Substitutions in an antibody Fv modelled against a Bradyrhizobium GIY-YIG nuclease family protein

The surface covered by the binder comprised a proline-containing stretch near the target's N-terminus, parts of two strands with their adjoining loops, and helices bearing both hydrophobic and charged side chains. All structures and outcomes described here were computed, and none was tested experimentally.

Target sequence: MPPYHQRDLQRQSEVPGPLVYLISTDNPEFVKIGFTTRLEGRLKSLQTASHVEPTVHLTIPGTVSLERELHRRFEAARYNREWFRLTEEIKTFIAAEGRG

Starting Fv: VH: DVQLQESGPSLVKPSQTLSLTCSVTGDSIRRRHWSWIRKFPGNRLEYMGYVLRSGITVYNPSLKSRISITRDTSKNQYYLDLNSVTTEDTATYYCANLNYFYWGQGTLVTVSA VL: DIVLTQSPATLSVTPGNSVSLSCRASQSVDNYLHWYQQKSHESPRLLIKAASERLSGIPSRFSGSGSGTDFTLSINSVETEDFGMYFCQQYYSGPITFGGGTKLEIK

HC and LC denote the binder's heavy and light chains, each numbered sequentially, and residues without either label belong to the target. Each round modified the best design so far, termed the reference.

1. LC p.Gly94Val was introduced into CDR-L3, and the predicted outcome was a decline in binding. LC Gly94 had made backbone hydrogen bonds to Thr63 and Ser65, whereas the variant could not be placed reliably. Such a close backbone approach may have left little room for a branched side chain.

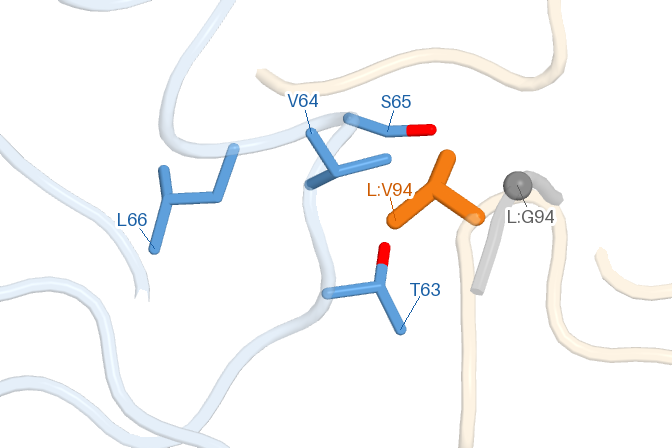
LC p.Gly94Val laid onto the earlier pose beside Thr63 and Ser65, with the old side chain in gray, the new in orange and target residues in blue. Each close-up shows one of several predicted models, with close polar atoms joined by dashes; only those that persist from model to model count as bonds in the text.

2. With HC p.Thr57Met + LC p.Gly94Lys, the Fv was predicted to bind more loosely. HC Thr57, in CDR-H2, had only grazed Glu69, and no dependable pose emerged after the change. Round 1 made the loss of glycine the likelier cause, although the methionine was not tested alone.

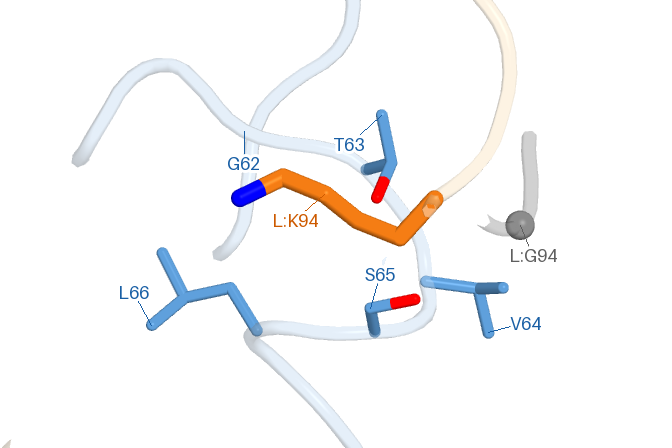
LC p.Gly94Lys laid onto the earlier pose, near Thr63, Ser65 and Leu66.

3. Computationally, the binder carrying HC p.Ile56His + LC p.Tyr92Lys compared unfavorably with the reference. HC Ile56 had rested against Leu70, Arg73 and Phe93, and LC Tyr92 against Thr37. Both replacements were more polar and may have packed less well, but the uncertain pose left this unresolved.

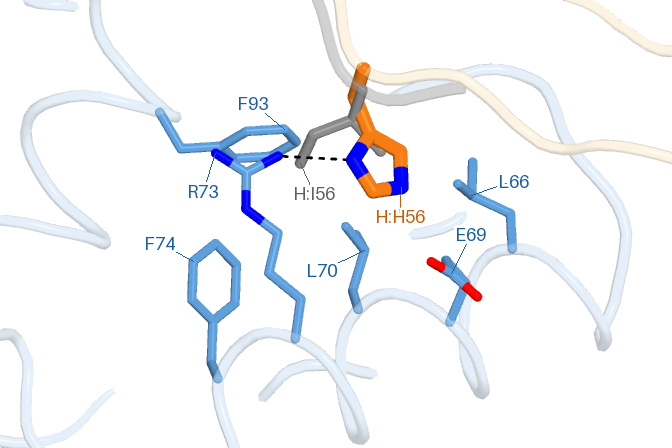
HC p.Ile56His among Leu70, Arg73 and Phe93.

4. The HC p.His33Arg variant gained greatly in predicted affinity and became the reference. In CDR-H1, the histidine had scarcely reached Glu14, Ile60 and Glu97. The arginine lay against Pro61 and hydrogen-bonded to its backbone, suggesting that greater reach had supplied a new anchor. LC Tyr91 also gained contact with Val15, while HC Asn99 lost its hydrogen bond and packing with Ser13.

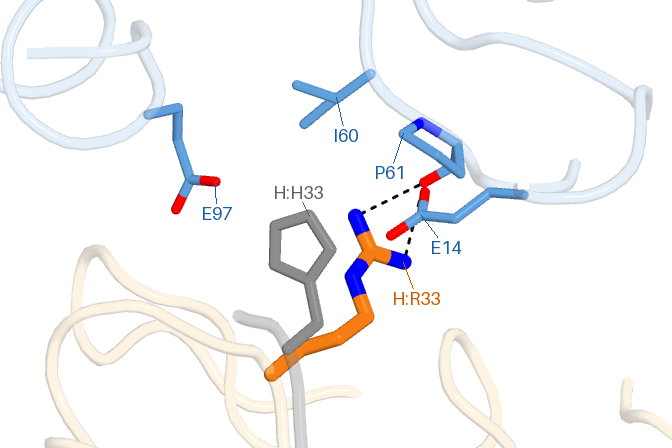
HC p.His33Arg with Glu14, Ile60, Pro61 and Glu97.

5. LC p.Tyr92Val seemed to leave predicted affinity about where it was, and was not retained. The valine touched Pro18 in place of the tyrosine's partner, Thr37, and LC Tyr91 lost its contact with Val15 and its hydrogen bond to the Pro16 backbone. An aromatic ring was apparently dispensable at LC position 92.

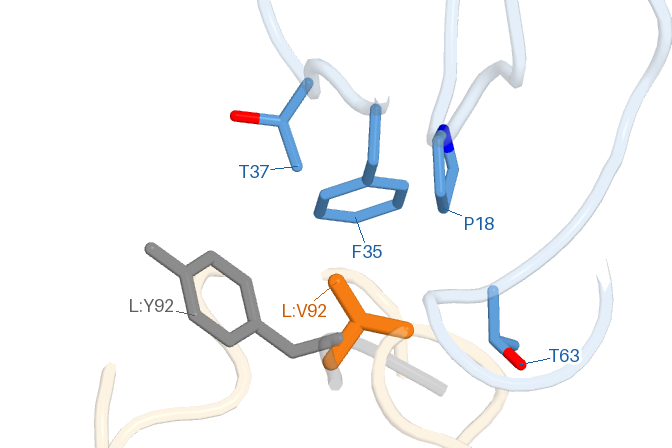
LC p.Tyr92Val near Pro18 and Thr37.

6. LC p.Ala50Ile + LC p.Tyr91Val brought a decline in modelled binding. LC Tyr91 had covered Val15, Gly17 and Pro18 and hydrogen-bonded to the Pro16 backbone, but valine only brushed Pro18 and Thr63. In CDR-L2, where alanine had made no stable contact, isoleucine just reached Pro16. The Fv moved, and HC Arg33 exchanged its hold on Pro61 for a salt bridge with Glu97. The missing ring was a plausible cause, though neither substitution was isolated.

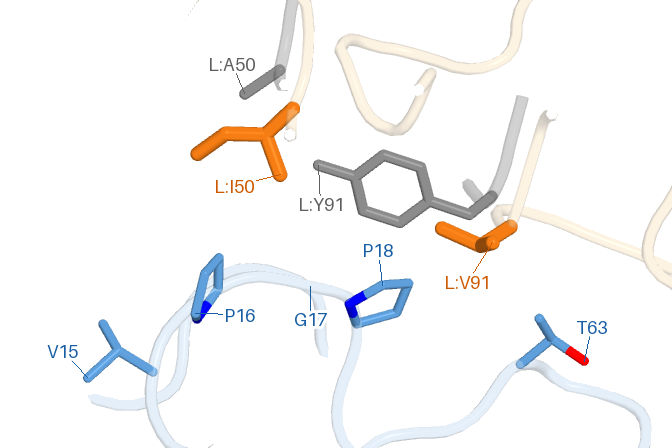
LC p.Ala50Ile + LC p.Tyr91Val beside Val15, Pro16, Gly17 and Pro18.

7. For HC p.Ile56Asp, the prediction was looser binding. Packing against Arg73 and Phe93 gave way to a salt bridge with Arg73, and the pose altered. The ion pair apparently did not repay the loss of hydrophobic contact, in keeping with the result for histidine in round 3.

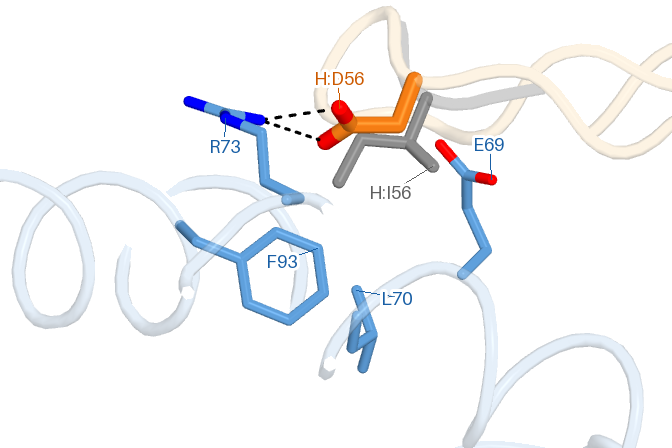
HC p.Ile56Asp with Leu70, Arg73 and Phe93.

8. In the calculations, the binder carrying HC p.Leu52Asp fared far worse than the reference and had no well-defined pose. This CDR-H2 leucine had lain against Glu97. Aspartate would have removed nonpolar surface and set one carboxylate beside another, which probably explained the result.

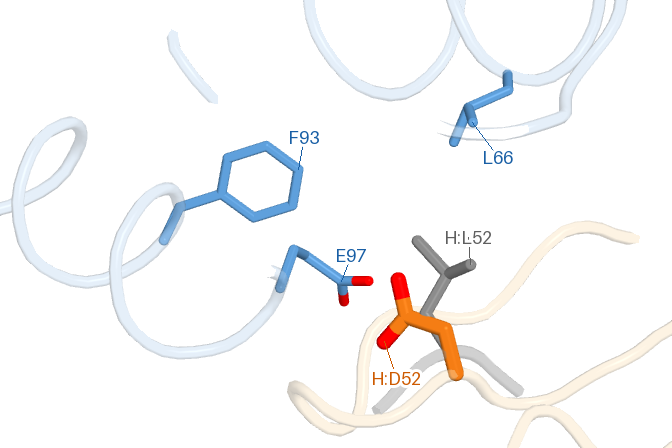
HC p.Leu52Asp laid onto the earlier pose, near Leu66, Phe93 and Glu97.

9. The HC p.Arg53Lys + LC p.Asn31Pro variant gained predicted affinity and replaced the reference. The lysine preserved the arginine's packing and hydrogen bonds with Glu97 and added a bond to the Arg99 backbone. In CDR-L1, proline met Val15, where asparagine had lacked a steady partner. As the pose adjusted, LC Tyr32 took over the Val15 contact and Pro16 hydrogen bond from LC Tyr91, LC Lys49 left Val15, and LC Glu53 hydrogen-bonded to Ser13. Either substitution could have contributed.

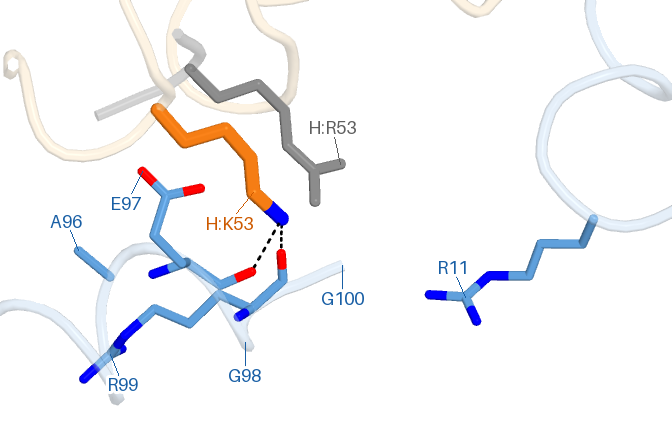
HC p.Arg53Lys with Glu97 and Arg99.

10. LC p.Ser56Ala + LC p.Gly94Tyr appeared to leave computed affinity much lower. Neither residue at LC position 56, in CDR-L2, engaged the target steadily. The tyrosine pressed against Thr63 and Ser65, but only the backbone hydrogen bond to Thr63 survived. The displaced Fv lost the contacts of HC Val58 with Ser65 and Glu69, and of LC Pro31 with Val15, again suggesting crowding at LC position 94.

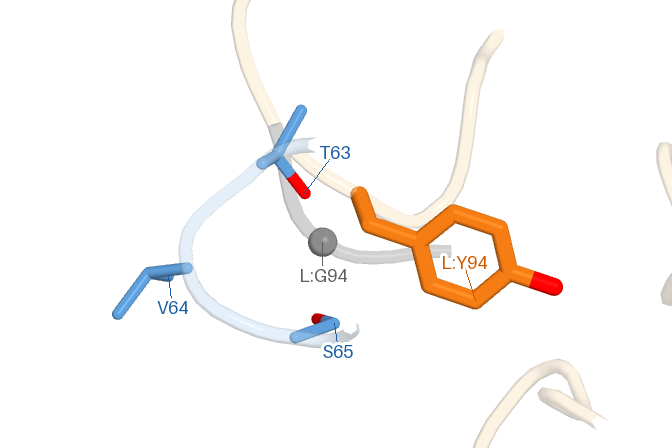
LC p.Gly94Tyr beside Thr63, Val64 and Ser65.

11. LC p.Ser56Val produced essentially no change in predicted binding, and the reference stood. Like serine, valine found no lasting partner. Elsewhere, HC Phe101 met Gln10 and LC Lys49 hydrogen-bonded to the Leu9 backbone, without evident benefit. This tolerance pointed to the tyrosine as the likelier problem in round 10.

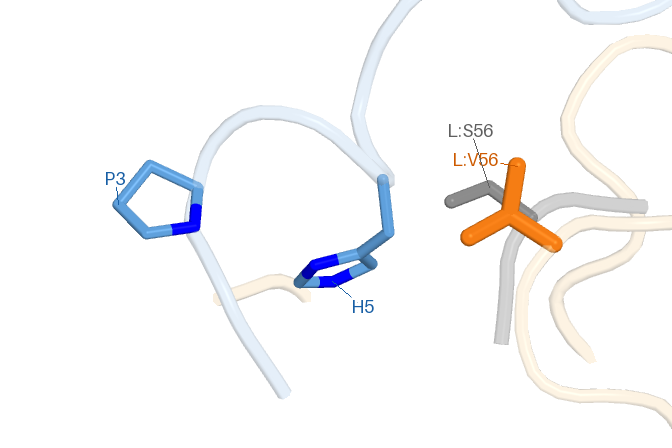
LC p.Ser56Val with Pro3 and His5.

12. With HC p.Ser54Ile + LC p.Tyr32Leu, binding was modelled as far looser, and the Fv could not be positioned with confidence. HC Ser54 had fitted against Phe93 and Glu97, hydrogen-bonding to the latter through both backbone and side chain. LC Tyr32 had spanned Val15, Gly17, Pro18 and Thr37 and bonded to the Pro16 backbone. Each substitution removed a hydroxyl and changed the shape at a well-connected position, so either might have been responsible.

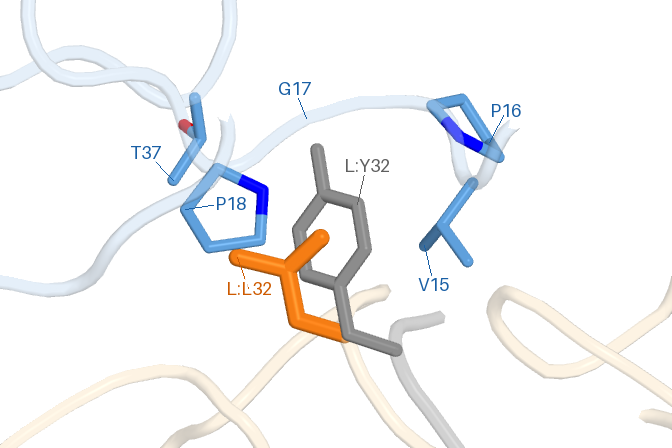
LC p.Tyr32Leu with Val15, Pro16, Gly17, Pro18 and Thr37.

13. Computationally, HC p.Arg33Ser + HC p.Lys53Phe compared very unfavorably with the reference, yielding no trustworthy pose. Serine was presumably too short to reach Pro61 as arginine had, and the phenylalanine ring could not donate hydrogen bonds to the backbone of Glu97 and Arg99. Their separate effects remained unknown.

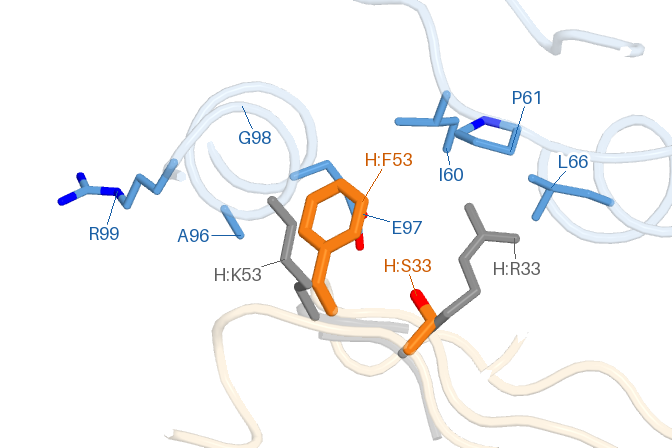
HC p.Arg33Ser + HC p.Lys53Phe laid onto the earlier pose, near Pro61, Glu97 and Arg99.

14. The HC p.Asn99Gln + LC p.Tyr92Leu variant gained affinity in the model and was adopted as the reference. In CDR-H3, asparagine had grazed Leu9 and Pro61, and glutamine touched Gln10 and Pro61 just as lightly. The leucine contacted Pro18 instead of Thr37, while LC Tyr32 lost Val15. Valine had made the same switch to Pro18 without benefit in round 5, so the contacts did not readily explain the gain.

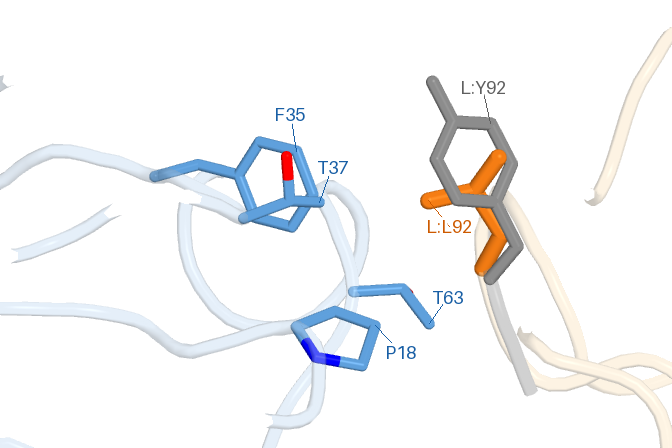
LC p.Tyr92Leu near Pro18 and Thr37.

15. HC p.Ser54Asp + LC p.Gly94Ala seemed to leave predicted affinity far lower. The aspartate kept the Phe93 contact and backbone hydrogen bond to Glu97, but lost serine's side-chain bond and packing with that glutamate. The alanine touched Ser65 but lacked glycine's backbone bonds to it and Thr63. In the shifted pose, HC Leu52 met Phe93 and HC Arg30 approached the like-charged Arg99. Repulsion from Glu97 and crowding by the added methyl were both plausible causes.

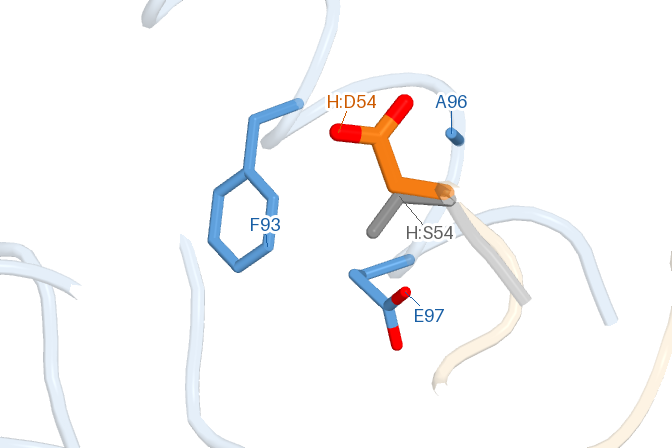
HC p.Ser54Asp with Phe93, Ala96 and Glu97.

The best design overall was that of round 14, carrying HC p.His33Arg + HC p.Arg53Lys + HC p.Asn99Gln + LC p.Asn31Pro + LC p.Tyr92Leu. It was predicted to bind far better than the starting Fv, with a confidently modelled interface, although HC Arg32 lay near the like-charged Arg7.

Final Fv: VH: DVQLQESGPSLVKPSQTLSLTCSVTGDSIRRRRWSWIRKFPGNRLEYMGYVLKSGITVYNPSLKSRISITRDTSKNQYYLDLNSVTTEDTATYYCANLQYFYWGQGTLVTVSA VL: DIVLTQSPATLSVTPGNSVSLSCRASQSVDPYLHWYQQKSHESPRLLIKAASERLSGIPSRFSGSGSGTDFTLSINSVETEDFGMYFCQQYLSGPITFGGGTKLEIK

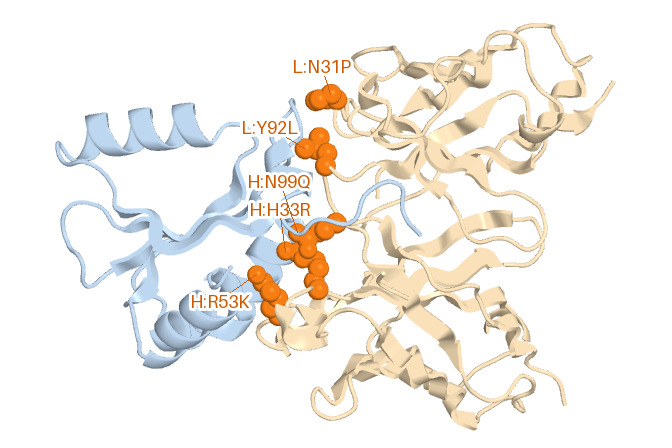
The final complex, with the target in pale blue, the binder in pale orange and side chains differing from the start as orange spheres.

The predictions favored a long hydrogen-bond donor reaching the Pro61 backbone, supplied by HC Arg33 in the clearest single gain. Around Glu97 and Phe93, they favored nonpolar HC Leu52 and HC Ile56, a basic residue at HC position 53 and the small hydroxyl-bearing HC Ser54. Along Val15 to Pro18, the preferred design kept LC Tyr32 and LC Tyr91, flanked by nonpolar LC Pro31 and LC Leu92, although these preferences came from paired substitutions. Against Thr63 and Ser65, only glycine was favored among the residues tried at LC position 94. The changes to avoid, by these predictions, were adding a side chain there, placing acidic residues beside Glu97, and trading hydrophobic contact with Phe93 for a salt bridge to Arg73.